# Substitutions in a nanobody against a Chloroflexota nucleotidyltransferase

The target is a predicted nucleotidyltransferase from Chloroflexota.

Target sequence: MSSPNDRTLEARLERAKEILAAHGVEFALLFGSFARGTARPWSDLDVAVYISEDVHAHMSALDLGRLAAELEIALGRSVDLLVLNTALERRPALTHRVLAEGRLFFCKDHERFVAFRARAIQRYLDTAFLRAMVQQAFEERLRTGRLAEEPPHEPRE

Starting nanobody, numbered sequentially: EVQLVESGGGLVQPGGSLTLSCAASGFISGSTNSAWYRQAPGKKRELVAYISIGGKTNYMDSVKGRFTISRDNAKNSVYLQMNSLRAEDTAVYYCAKWVFRDGTADDLITLYWGQGTLVTVSS

Modelled complex:
């Protein structure tokens, strides 16, 4: 049986789904402290949304701010809104973590969600190789004592 | 930290005018999107007026032509000039600002609210 706070959040999430649908959102997740179960009564809600590409392409700053404001009003607390449409390319590691740790609470088309998750995994793997190479180079510099050393001055022939 | 403080509310007769002010403190800049919302007794909070970072404005239909949103970046302030006030304009008015991490409204949006200022339009 859920606690009163859990039932209140669930009722507010149901109201939020109507708002999300009205703004062309295809799926949404809670992430951060609420998804991990470490949230306090005053904690911000971290909400990630994927908006249909046609709608997203035509959204202004006003449209996104209205979505965020309507969610805050419905949920009764501060919301940080992450837009997955652009985060996929700009923040692939964060996007991957949101999908791995987050709680999906709104989804119009499960196949589209699965496809997006596959894209996020691919983008994460594409950049993970580069991150591993950078880490290896950093570790090599530590082992050889070359961290912060300058390169040779005059390369010739 | 951002703090928003509204002022200028009060009691006014129908047809009167008021200017609401919203002063931001705690950091940055006139580079935010700003709005005025209002909440009448027993009603949901609703958008009244908006001004973008670039200065573009938008108004709800019932206030268009009567209300003007403006800003003064040097004073880190946003204003709502309210003219031809009507009984139905009675509400608590809230200043809101939203900040986009990359300045393009693309991936992370944080919203800040003031405490509200009461406007009463009464004969």

All structures and outcomes here are computed predictions, and none has been checked by experiment.

## D107→M + L108→I

What does D107→M + L108→I do in the binder's CDR3?

The pair is predicted to be neutral and is not kept. M107 gives up a salt bridge to target R91 but lies against T86, A87, R90 and R91, and its backbone still hydrogen-bonds to V83. I108, like leucine, touches target L82.

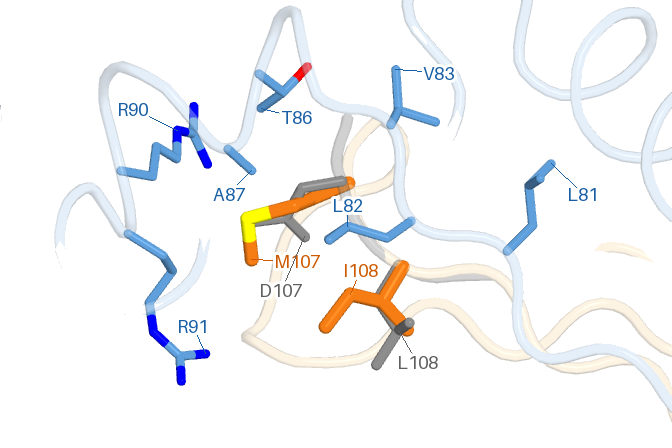
D107→M + L108→I near target L82, V83 and R91, with old side chains gray, new ones orange and target residues blue. The close-ups each come from a single predicted structure, whose polar contacts are dashed; a bond that most other predictions lack is treated as absent in the text.

## I109→V + L111→D

How does I109→V + L111→D fare further along CDR3?

It ranks far lower, with no reliable pose. In the parent sequence, I109 sits against target L64 and L81, and L111 against A69 and E72. Lost hydrophobic bulk or an acid beside E72 could be responsible.

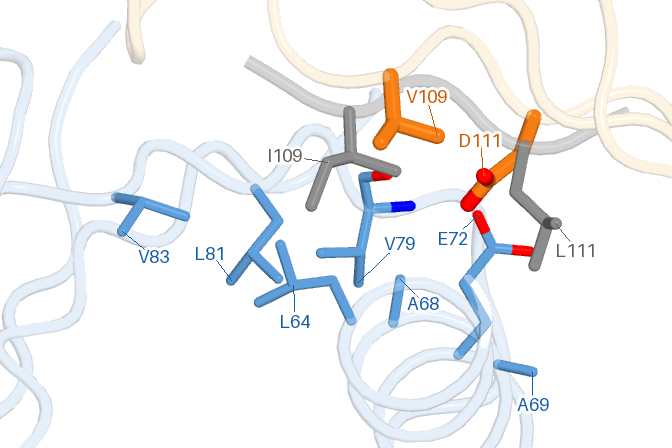
I109→V + L111→D laid onto the parent's pose, near target L64, E72 and L81.

## F100→W

What if CDR3 takes a larger ring through F100→W?

The mutant ranks worse. F100 only grazes target A61, whereas tryptophan rests on A61 and L64, so the contacts do not explain the decline.

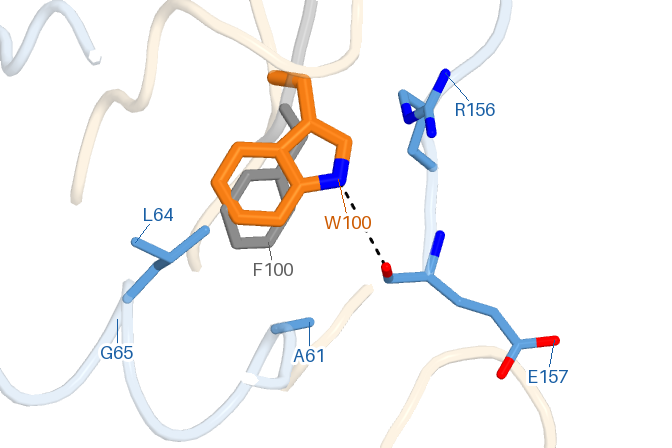
F100→W near target A61, L64 and G65.

## F100→Y + L108→I

What comes of F100→Y + L108→I?

Together they are predicted to impair binding. Y100 finds no lasting target contact, while I108 stays on target L82. These small differences leave the cause unclear.

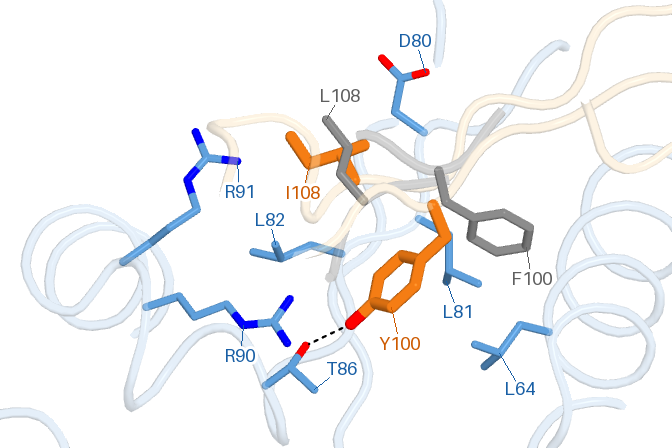
F100→Y + L108→I near target L64 and L82.

## Y50→L + F100→M

What happens when Y50→L + F100→M replaces aromatic rings in CDR2 and CDR3?

This mutant ranks much lower and cannot be placed with confidence. Y50 ordinarily covers target L62, and F100 brushes A61. This helix may prefer broad rings, although neither substitution is tested alone.

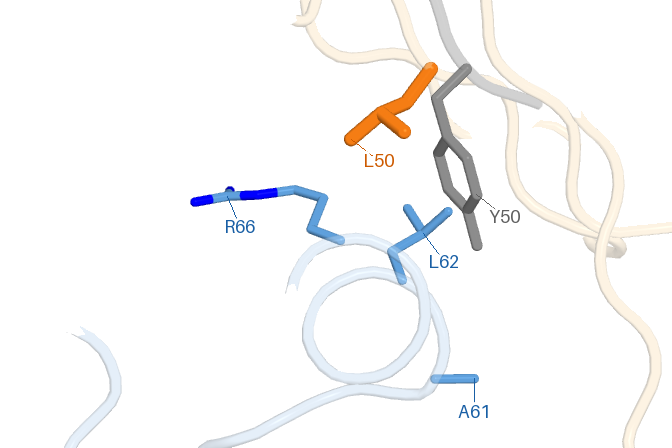
Y50→L near target A61, L62 and R66.

## W98→V

How does the binder respond to W98→V in CDR3?

The substitution is predicted to be strongly deleterious, leaving no dependable pose. W98 lies over target L62 and G65 and hydrogen-bonds to the A61 backbone. Valine is probably too short to cover the flat patch at the glycine.

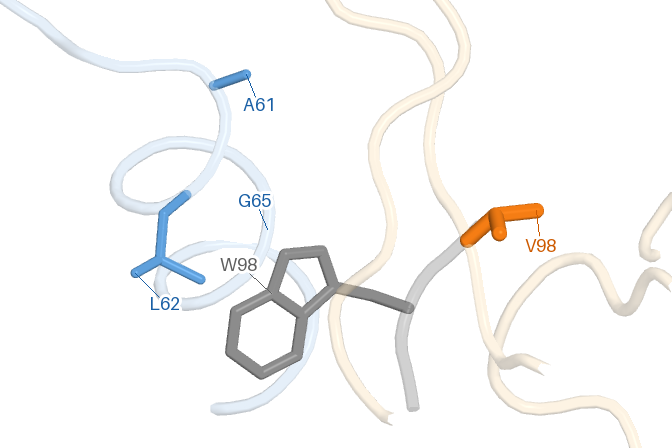
W98→V near target A61, L62 and G65.

## I109→R

What is the effect of adding a charge with I109→R?

The mutant ranks far worse, and its placement is uncertain. I109 pairs its backbone with target L81 and nestles against L64 and L81. Those hydrophobic side chains likely offer a charged arginine nothing to replace water.

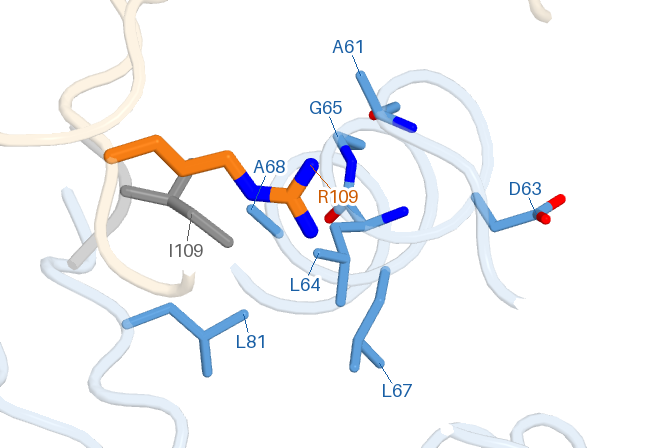
I109→R laid onto the parent's pose, near target L64, A68 and L81.

## L108→M

What does a more flexible side chain bring in L108→M?

It ranks about level, so the starting design remains the parent sequence. Methionine retains the contact with target L82 and also reaches D80, to no evident advantage.

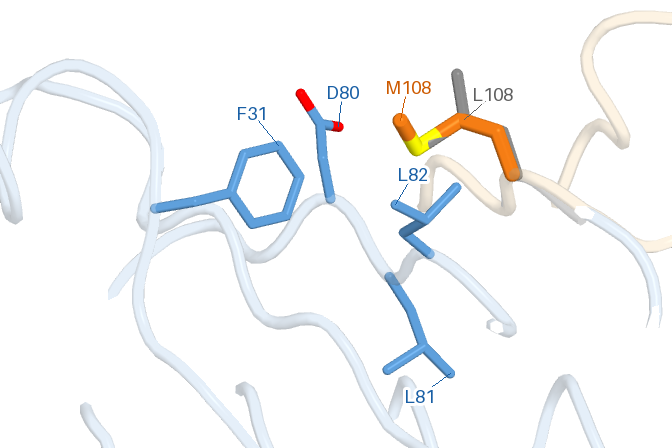
L108→M near target D80 and L82.

## N58→W + W98→Y

How does N58→W + W98→Y, spanning CDR2 and CDR3, compare?

It is predicted to improve binding and becomes the parent sequence. W58 meets target L62, as asparagine does, but offers a larger nonpolar face. Y98 loses the hydrogen bond to target A61 yet still covers L62 and G65, and binder L111 gains target A68. Better coverage of L62 may help, but the credit cannot be divided.

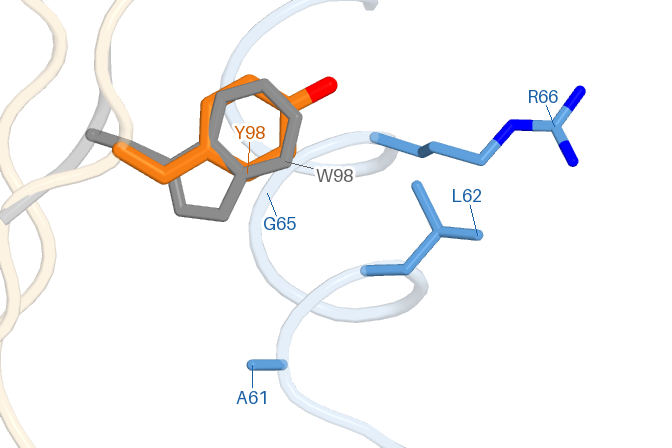
W98→Y near target A61, L62 and G65.

## Y98→F + D102→P

What follows from Y98→F + D102→P in CDR3?

The pair ranks far lower and yields no trustworthy pose. It removes the hydroxyl from the ring over target L62 and G65, along with D102's salt bridges to target R90 and R91. Either loss could matter, and proline may also distort the loop.

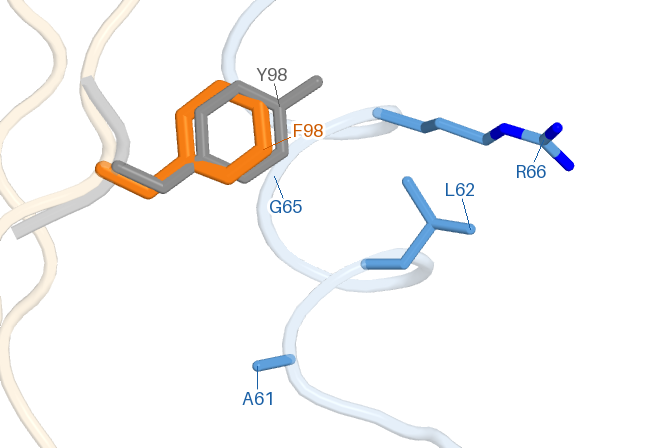
Y98→F near target L62 and G65.

## L111→F

What if L111→F introduces a ring?

It is predicted to impair binding severely, with no convincing pose. L111 fits against target A68 and A69, and these small helical residues may bring the surface too close for phenylalanine.

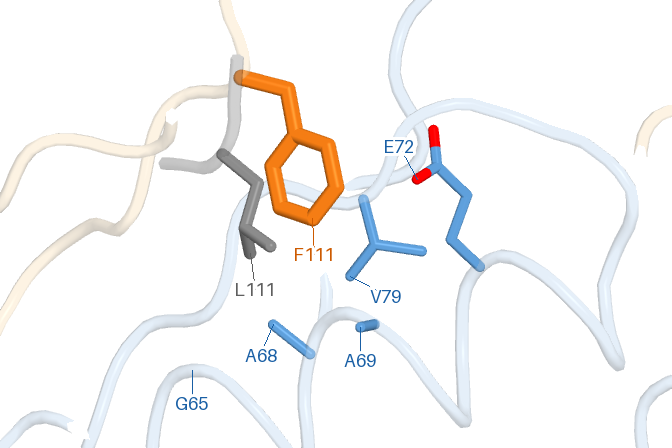
L111→F near target A68, A69 and E72.

## L108→I

How does L108→I perform on its own?

It ranks higher and is carried forward. Isoleucine keeps target L82 and adds a contact with R91, and its β-branched shape may suit an extended backbone beside the target's strand. The earlier mutants containing it have a second substitution and a different parent sequence, either of which could mask a benefit.

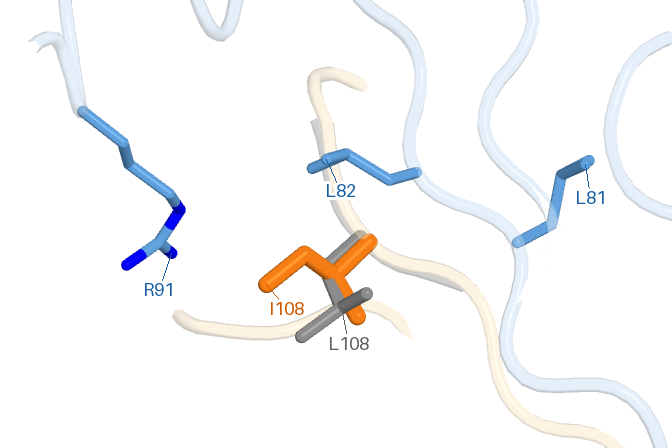
L108→I near target L81, L82 and R91.

## D106→Y + T110→K

What does D106→Y + T110→K change in CDR3?

The pair is predicted to be beneficial and joins the parent sequence. D106 only skims target V83 and T86, whereas Y106 settles on the hydrophobic A61 and L64. K110 turns a hydrogen bond with target D80 into salt bridges with D44 and D80. Both suit their surroundings chemically, and either may drive the gain.

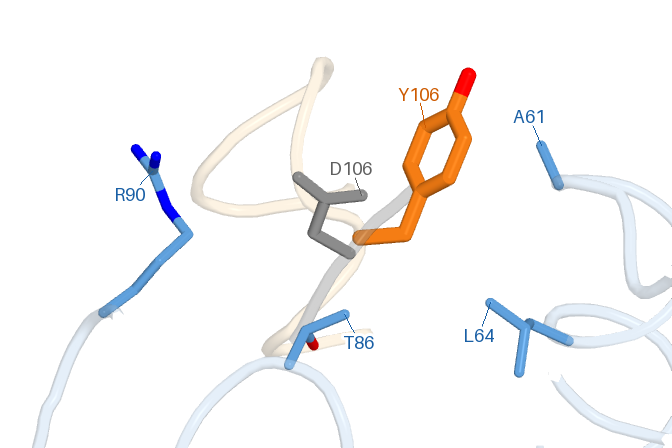
D106→Y near target A61, L64 and T86.

## Y50→I + D107→W

Where does Y50→I + D107→W rank?

It ranks much worse, and the pose shifts. W107 reaches target L82 and L94 but forfeits the V83 backbone hydrogen bond and the R91 salt bridge. I50 still touches target L62, but binder W58 and Y98 leave it, and D102 loses its bridge to target R90. Either substitution might trigger this rearrangement.

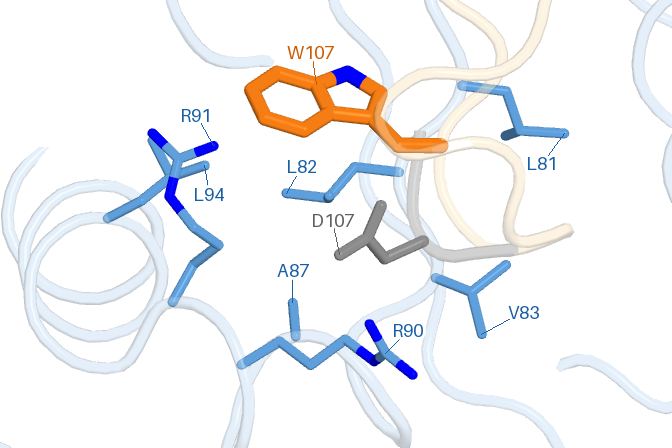
D107→W near target L82, V83, R91 and L94.

## D102→E

What happens when D102→E lengthens the acid?

The change is predicted to be strongly deleterious. Glutamate keeps the salt bridge to target R90 and adds one to R91, so its own contacts do not explain this. Binder A105 loses a backbone hydrogen bond to target T86, and D107 no longer packs against target R91, suggesting that the extra length disturbs the loop.

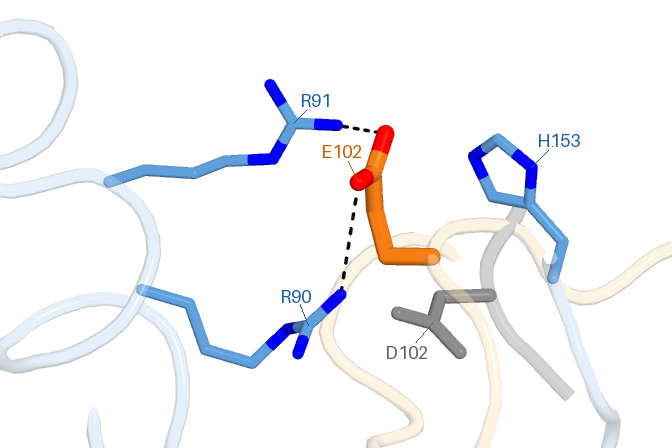
D102→E near target R90 and R91.

## F100→V + L111→A

How does CDR3 respond to the smaller side chains of F100→V + L111→A?

The mutant ranks far worse, and no credible pose emerges. In the current parent sequence, F100 rests on target A61 and L64, and L111 on target A68 and A69. Shortening both probably leaves gaps along this helix, though the share of each is unknown.

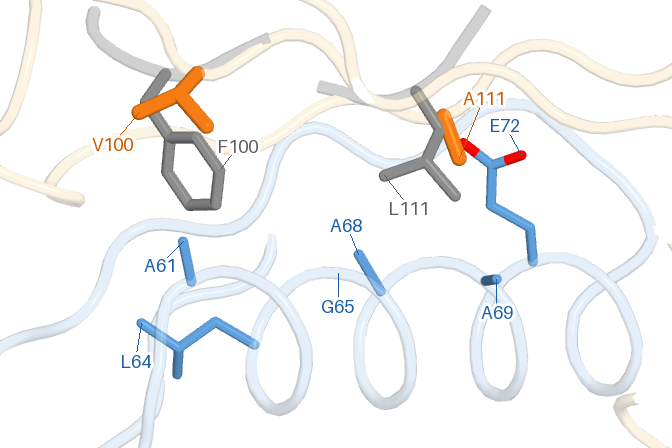
F100→V + L111→A near target A61, L64, A68 and A69.

## D102→W

What about exchanging an acid for an aromatic ring with D102→W?

This mutant ranks lower. Tryptophan trades the salt bridge to target R90 for packing against R91, which binder D107 and I108 both lose. These losses apparently outweigh a new hydrogen bond from D107 to target T86 and the separation of binder R101 from the like-charged R91.

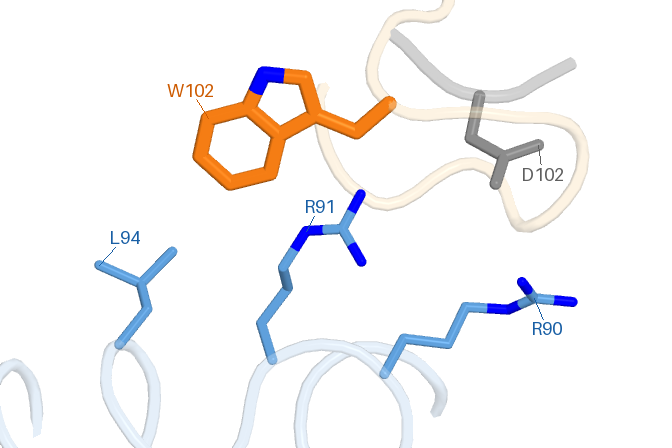
D102→W near target R90, R91 and L94.

## The final design

The best design carries N58→W + W98→Y + D106→Y + L108→I + T110→K. It ranks far higher than the starting nanobody, and its interface is predicted with confidence.

Final sequence: EVQLVESGGGLVQPGGSLTLSCAASGFISGSTNSAWYRQAPGKKRELVAYISIGGKTWYMDSVKGRFTISRDNAKNSVYLQMNSLRAEDTAVYYCAKYVFRDGTAYDIIKLYWGQGTLVTVSS

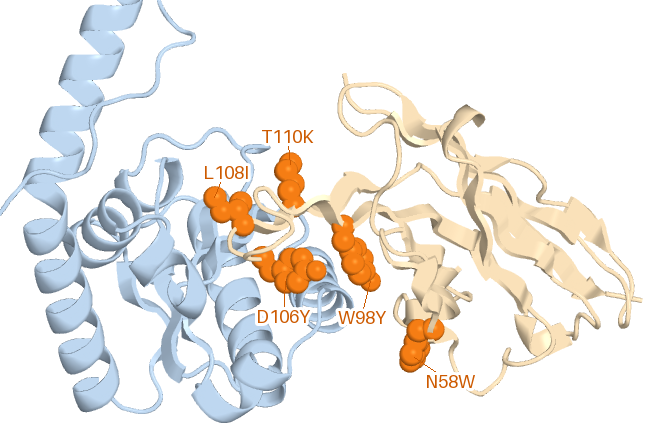
The whole final complex, with the target pale blue, the binder pale orange and the side chains that differ from the start as orange spheres.

## What this target wants from a binder

The predictions favor aromatic coverage of the target helix from A61 to G65. Binder Y50, W58 and Y98 gather around target L62, while F100 and Y106 cover target A61 and L64. Position 98 accepts tryptophan or tyrosine, and every mutant that replaces F100 ranks lower. Further along the helix, binder L111 appears to be a good size for target A68 and A69. Framework residues Y37, R45, L47 and W113 also meet this helix, but none is varied.

Beside the target's strand, the favored CDR3 forms backbone hydrogen bonds from positions 107 and 109 to target V83 and L81, with isoleucines at 108 and 109 supplying hydrophobic contact. Complementary charges flank this stretch: binder D102 and D107 pair with target R90 and R91, and binder K110 with target D44 and D80.

The predictions argue against a short side chain at binder position 98, a charged one at 109, a ring at 111 and anything longer than aspartate at 102. Mutants that lose the ring at 50, or put a small or acidic residue at 111, also rank far lower, although each carries a second substitution. Extra contacts alone are a poor guide, since F100→W and D102→E both add some and are still predicted to impair binding.